# Substitutions in a minibinder against a thiol-specific antioxidant domain

A loop cysteine, just ahead of a proline and glycine in a helix, is the most distinctive residue of this site. The target was an alkyl hydroperoxide reductase subunit C/thiol-specific antioxidant domain-containing protein from Pseudomonadota, and the binder had 77 residues. All complexes were modelled, and all binding outcomes were predicted from them rather than measured.

Target sequence: MKPVAPELQVAAWLNTARPLSMAQLRGKVVAIYAFQMLCPGCVSHGIPQAKTIRTTFPEQDVAVIGLHSVFEHHDVMTRAALEAFVHEYRIDFPVAIDQPSAHGPIPLTMENYQLRGTPTLLLIDRQGRLRASHFGRADDMHVGALIAQLVAEAATQAVQCDDTACSIR

Starting binder: DEEEEEEMENLFLELASLVARGKMTKEEAKELAEEEFGDFEEEFNYFFNNADELYDKYGYMSYYAQKKLEELRAAKQ

Structure prediction before any mutation:
């Protein structure tokens, strides 16, 4: 059994009417791109790949989320800068601002997912289990094949148990 | 195998990125790479002698490698 992906710890959301959660996204494959707007590999590879995933797979099957996990250049990678970046780079999928830590440079979601840096692609299956965490450049065909495999997997219904019985909700 | 080679390549790109950014010396990068994977002289020469070009192409930002560098420098004090 692959581990259940932690909830995102988010300071704010862009490009979505309501905050999203891993619990709400159960039943969909979730592709999360951790990025920093000043990260060259994020601009040249990660964000274009996220856009390709979004246009390749139906939204009912795959949710794409950007996660702005700032661990360098904190003074310039502000919310206002991110809003401009998202607009100018034509990012239309939801973008979460990773919650800054009060105690160090690493934001909370980056810490909980043990991210090494940016860009990072996280793939979470329909059951909410973390199936891939890939730091760096990932081949489009390999990523697409893996997502297609995860999409084809059946969602497991939640099972509820008390002392004597289990039921499906 | 392929999974182990991919992990090694990503680490070398992480370290090369820090060398290109002027945050780490080539000597420090080699030491950290050897600590993790042993001696891969040909790969070391490729990644660390071409760090600027690799950073222009891949552009990784690695917190993990910065943390390992801090540990390396602290151990030498």
């Amino acid at each position: 059994m692959k581990p259940v992906a932690p909830e995102l710890q988010v300071a704010a959301w862009l490009n979505t009417a309501r905050p999203l959660s891993m619990a709400q996204l159960r039943g969909k494959v979730v592709a999360i791109y951790a990025f920093q707007m000043l990260c060259p590999g994020c601009v040249s590879h990660g964000i274009p790949q996220a856009k390709t995933i979004r246009t390749t797979f139906p939204e009912q099957d795959v949710a794409v989320i950007g996660l702005h996990s700032v661990f360098e250049h904190h003074d310039v990678m502000t919310r206002a800068a991110l809003e401009a970046f998202v607009h100018e780079y034509r990012i239309d999928f939801p973008v979460a601002i990773d919650q800054p830590s009060a105690h160090g440079p690493i934001p909370l979601t980056m810490e909980n997912y043990q991210l090494r840096g940016t860009p990072t692609l996280l793939l979470i299956d329909r059951q909410g289990r973390l199936r891939a965490s890939h730091f760096g450049r990932a081949d489009d065909m390999h990523v697409g094949a893996l997502i297609a495999q995860l999409v084809a997997e059946a969602a497991t219904q939640a099972v509820q148990c008390d002392d004597t019985a289990c039921s499906i909700r | 195998d392929e999974e182990e080679e991919e992990e090694m390549e990503n680490l070398f790109l992480e370290l090369a990125s820090l060398v290109a950014r002027g945050k780490m010396t080539k000597e420090e990068a080699k030491e950290l790479a050897e600590e993790e994977f042993g001696d891969f002289e040909e790969e070391f020469n490729y990644f660390f002698n071409n760090a600027d070009e690799l950073y222009d192409k891949y552009g990784y930002m690695s917190y993990y490698a910065q943390k390992k560098l801090e540990e390396l420098r602290a151990a030498k004090q």

In the starting model, binder residues 55–64, running from helix 3 through a loop into helix 4, lay across target C39, P40, G41, F71, R116, T118 and F135–R137. Binder helix 1 added salt bridges to target R116 and E72. Each variant was made from the running best and compared with it, and all substitutions were in the binder.

## 1. G59S

G59S produced a large predicted loss. Binder G59, in the loop, had formed a backbone hydrogen bond with target G41, whereas the variant could not be placed with confidence. Glycine permits close approach and unusual backbone angles, either of which may be needed here.

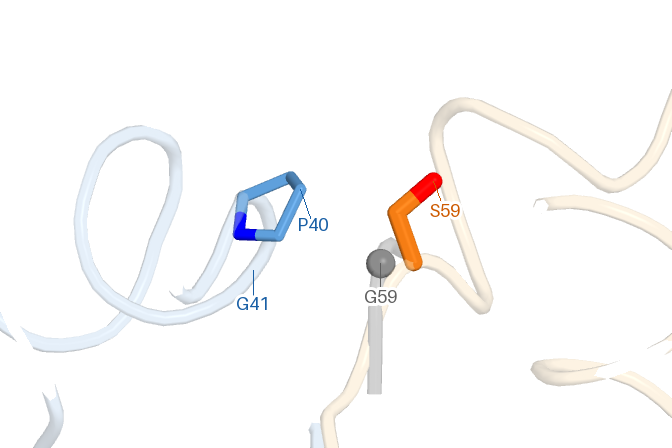
G59S beside target P40 and G41, with the old side chain gray, the new one orange and target residues blue. Here and below, any dashes link polar atoms that lie close in one sampled model; only those that persist from model to model count as bonds in the text.

## 2. S62Y and Y64W

S62Y with Y64W was strongly disfavored by the calculation. Binder loop residue S62 had rested against target F135, and Y64 in helix 4 had held target R116 through packing and a backbone hydrogen bond. No reliable pose emerged. Both side chains grew, but their effects could not be separated.

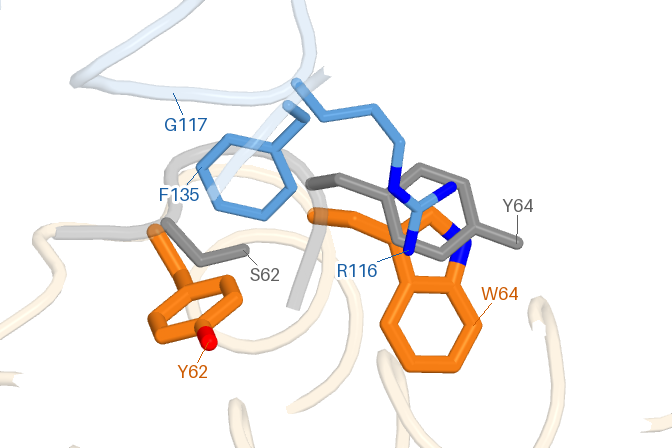
S62Y and Y64W with target R116, G117 and F135.

## 3. S62R

With S62R, predicted affinity fell sharply. The pose became uncertain once the serine against target F135 was replaced. A long, positive side chain may fit poorly here, close to the positive charge of target R116.

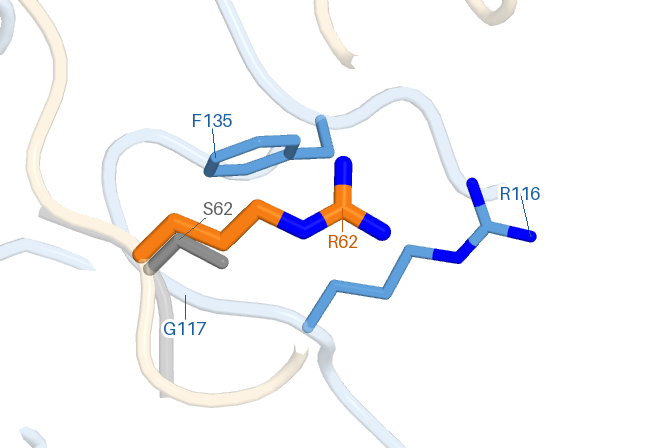
S62R with target R116, G117 and F135.

## 4. Y64L

Y64L was predicted to be severely damaging, leaving no dependable model of the complex. Leucine retains the backbone groups that bonded to target R116, so the loss probably came from the side chain. Tyrosine offers arginine a flat aromatic face and a hydroxyl, and leucine has neither.

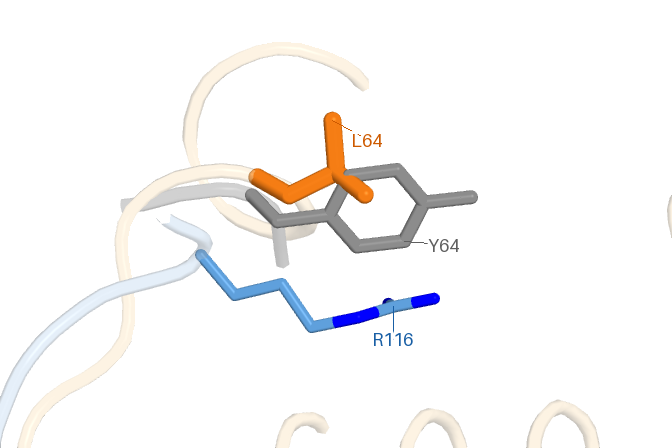
Y64L beside target R116.

## 5. L11I and S62A

Combining L11I and S62A gave a large predicted loss and no trustworthy pose. Binder L11, in helix 1, had only grazed target R116, while S62 had met F135. Alanine is smaller than serine, so crowding at position 62 was an unlikely cause. The missing hydroxyl, which might stabilize the start of helix 4, or the branching of isoleucine could have been responsible.

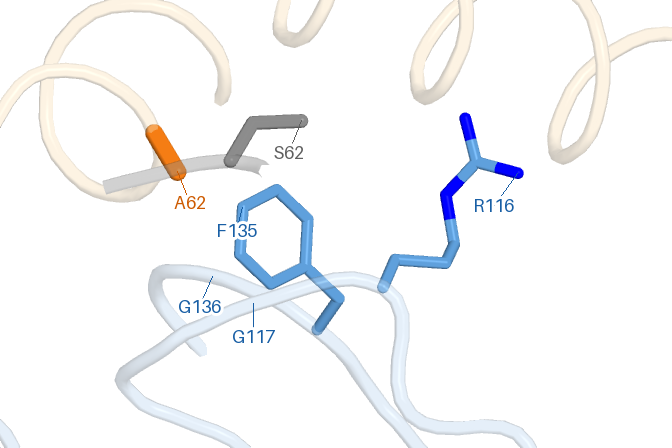
S62A, with the variant laid onto the earlier design's pose, beside target R116, G117, F135 and G136.

## 6. E6Q

E6Q yielded a large predicted gain and became the running best. Binder E6, in helix 1, had packed against target H134, but Q6 made no persistent target contact. Elsewhere, binder K57 gained a backbone hydrogen bond to target R137, and S62 lost its packing with F135. Removing a charge from the very acidic N-terminus may have helped, although the contacts did not explain the size of the gain.

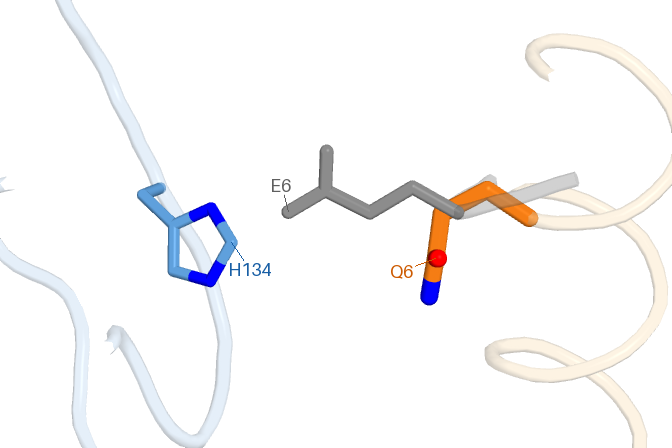
E6Q beside target H134.

## 7. Y60I

The modelled interface improved with Y60I, which was carried forward alongside E6Q. In the binder loop, Y60 had lain against target F135, G136 and R137 and hydrogen-bonded to the R137 backbone. Isoleucine kept only the F135 packing, while binder S62 regained its own contact with that ring. A compact hydrophobic side chain may have let the loop settle better, outweighing the lost contacts.

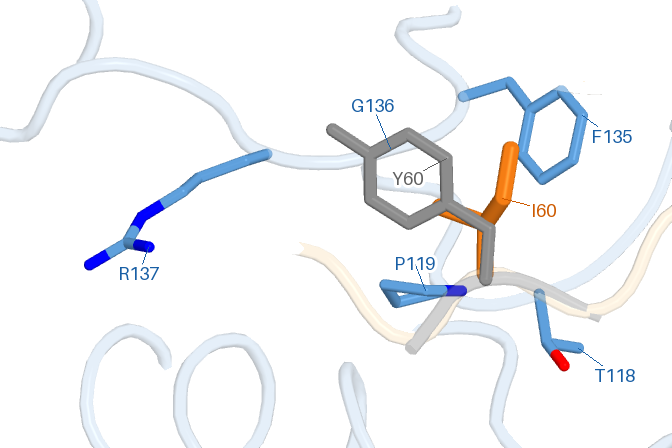
Y60I with target T118, P119, F135, G136 and R137.

## 8. E14L and S62T

Predicted affinity dropped steeply with E14L and S62T, and the binder's position was left unresolved. Binder E14, in helix 1, had formed a salt bridge with target R116 and, like S62, had packed on F135. Leucine cannot pair with a charge, and threonine keeps the hydroxyl but adds a methyl group. Either change could have caused the loss.

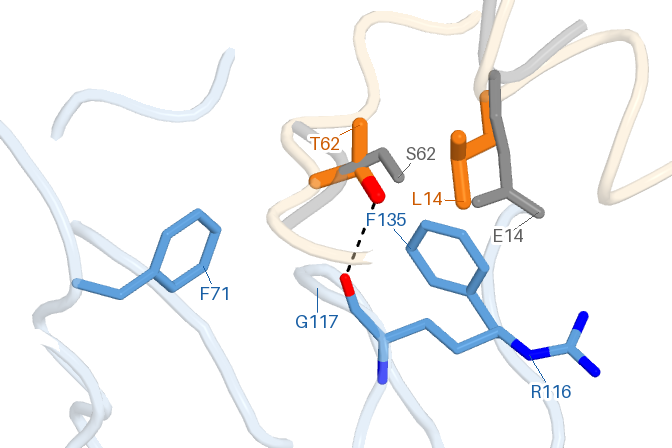
S62T and E14L with target F71, R116, G117 and F135.

## 9. I60M

I60M was disfavored by the calculation. Methionine preserved the packing on target F135 and also reached G136, and binder Q66 hydrogen-bonded to target E72. The added contacts did not account for the loss. As in the comparison with tyrosine, the shorter, branched isoleucine may simply have suited the loop better.

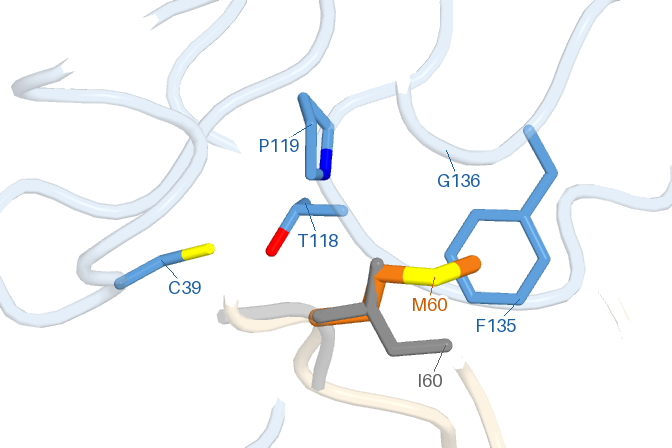
I60M with target C39, T118, P119, F135 and G136.

## 10. R21W and Y63D

R21W together with Y63D brought a large predicted loss, with no credible pose. Binder R21, in helix 1, had formed a salt bridge with target E72. Y63, in helix 4, had packed among target F71, P105, I106 and M110 and made a backbone hydrogen bond with R116. The variant removed a charge pair and put a carboxylate at a hydrophobic patch, and both were plausible causes.

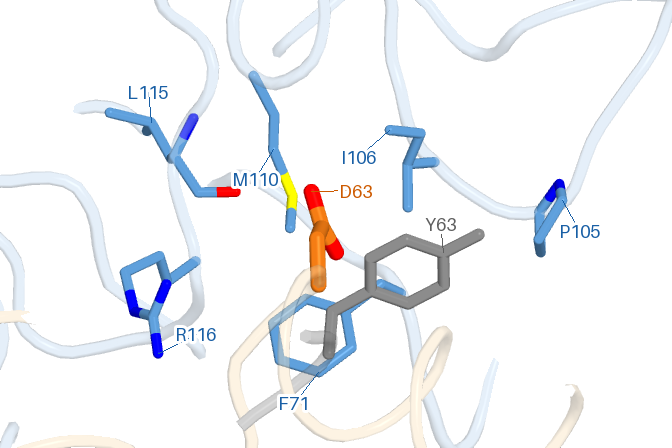
Y63D, with the variant laid onto the earlier design's pose, beside target F71, P105, I106, M110, L115 and R116.

## 11. G59Y and Y63M

The pair G59Y and Y63M was predicted to be highly damaging, and no well-defined binding mode remained. Tyrosine added bulk where binder G59 had bonded to target G41. Methionine kept position 63 hydrophobic but lacked the ring that had met target F71 and its neighbors. This variant could not show how much each change mattered.

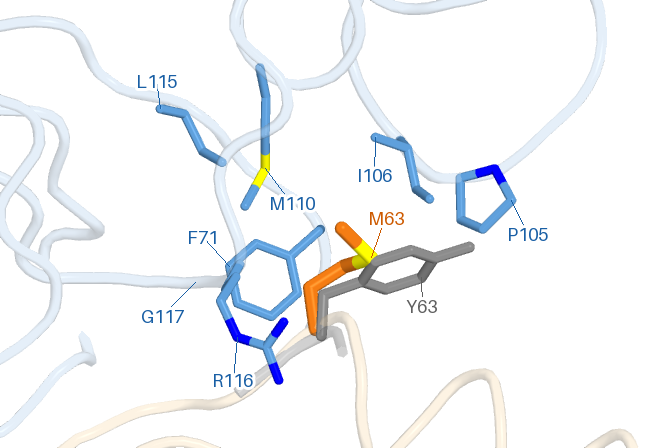
Y63M with target F71, P105, I106, M110 and L115–G117.

## 12. G59Y

G59Y alone also caused a large predicted loss. The binder adopted a different pose, in which the backbone bond from position 59 to target G41 was absent. Y59 instead packed on target Q36, C39, P40, F71 and E72, hydrogen-bonded to E72 and made a backbone bond with T118. Together with G59S, this suggested that the original arrangement required glycine. G59Y could also have accounted for the preceding loss, leaving Y63M unresolved.

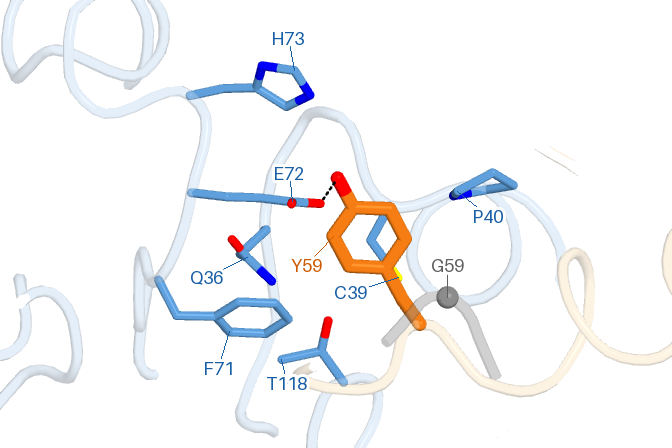
G59Y, with the old binder laid onto the new pose, beside target Q36, C39, P40, F71, E72, H73 and T118.

## 13. Y64S

With Y64S, the modelled interface deteriorated greatly. Serine nevertheless kept both the backbone bond and some packing with target R116, and binder Q66 gained a hydrogen bond to target E72. The contacts alone therefore gave no explanation. Since leucine had also fared badly, the tyrosine ring probably supplied coverage or support that neither replacement could match.

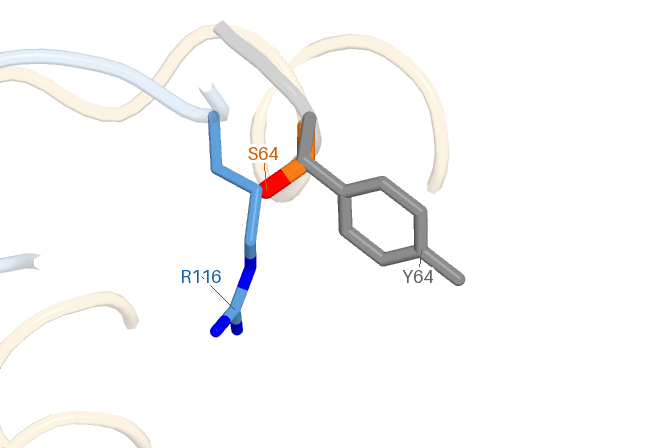
Y64S beside target R116.

## 14. N10Q and L11F

N10Q with L11F was predicted to be advantageous, and both entered the running best. Binder N10 had bonded to the target F135 backbone in the starting model but by now had no stable contact. Q10 just brushed F135, and F11, like L11, only skimmed target R116. These marginal contacts explained little. Glutamine's greater helix propensity or better internal packing by phenylalanine may have contributed, but neither substitution was tested alone.

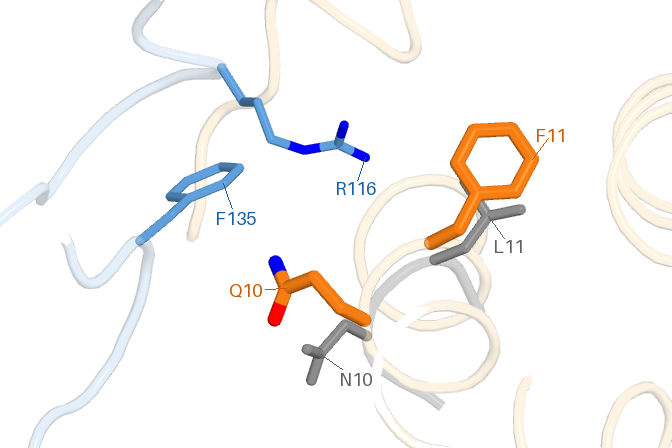
L11F and N10Q with target R116 and F135.

## 15. E14L and Y64F

For E14L with Y64F, predicted affinity fell substantially. Binder L14 lost the salt bridge to target R116 and the packing on F135. F64 still packed on R116, but neither it nor Y63 kept a backbone bond to that residue. The binder's Y63 also left target M110, and its K57 lost the bond to R137.

New contacts did not compensate: binder E9 formed a salt bridge with target R137, L13 packed on that arginine, and D56 made a backbone hydrogen bond to target S44. The binder appeared to have loosened around R116, although the loss could not be assigned to either substitution.

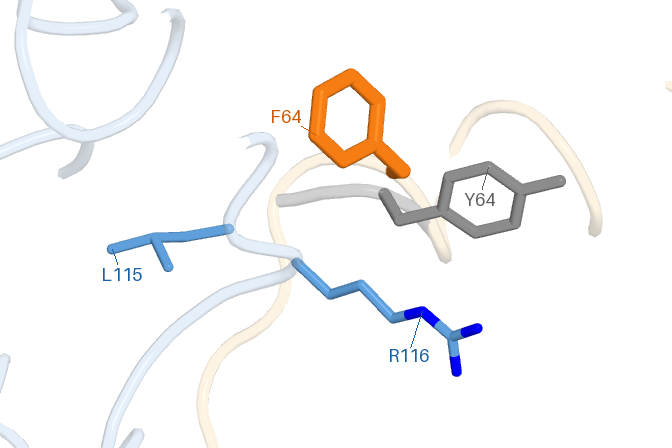
Y64F beside target L115 and R116.

## The best design and what the target favors

The best design carried E6Q, N10Q, L11F and Y60I. It showed a large predicted gain over the start, and its interface was modelled with confidence.

Final binder: DEEEEQEMEQFFLELASLVARGKMTKEEAKELAEEEFGDFEEEFNYFFNNADELYDKYGIMSYYAQKKLEELRAAKQ

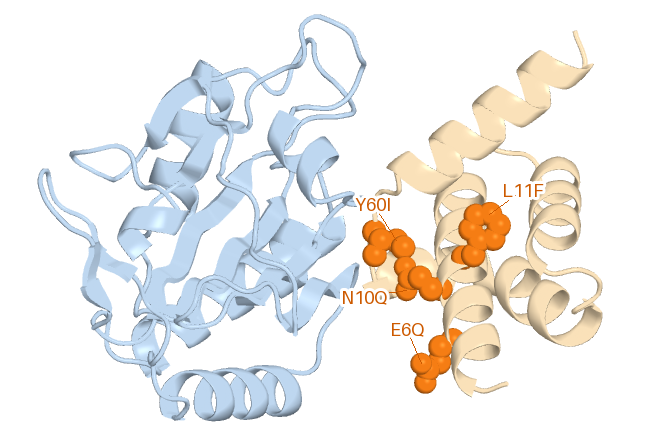
The final complex, with the target pale blue, the binder pale orange and side chains that differ from the start as orange spheres.

The predictions favored an interface carried by binder residues 59–64. They preferred glycine at 59 against target G41, a compact branched hydrophobe at 60 against F135, serine at 62, and tyrosine at 64 alongside R116. Tyrosine at 63 covered the target's hydrophobic patch of F71, P105, I106 and M110, although it was never replaced alone. Binder M61, which packed on target C39, F71 and E72 and bonded to the T118 backbone, was not varied, nor were the helix 3 residues contacting target P40 and R137.

In binder helix 1, the calculations favored neutral glutamine over glutamate at 6, and Q10 and F11 as a pair. They were consistent with keeping an acid at 14 for target R116 and a base at 21 for target E72, though that evidence came from double substitutions. They argued against adding a side chain at 59, placing arginine at 62 or removing the ring at 64, and additional contacts alone did not signal higher predicted affinity.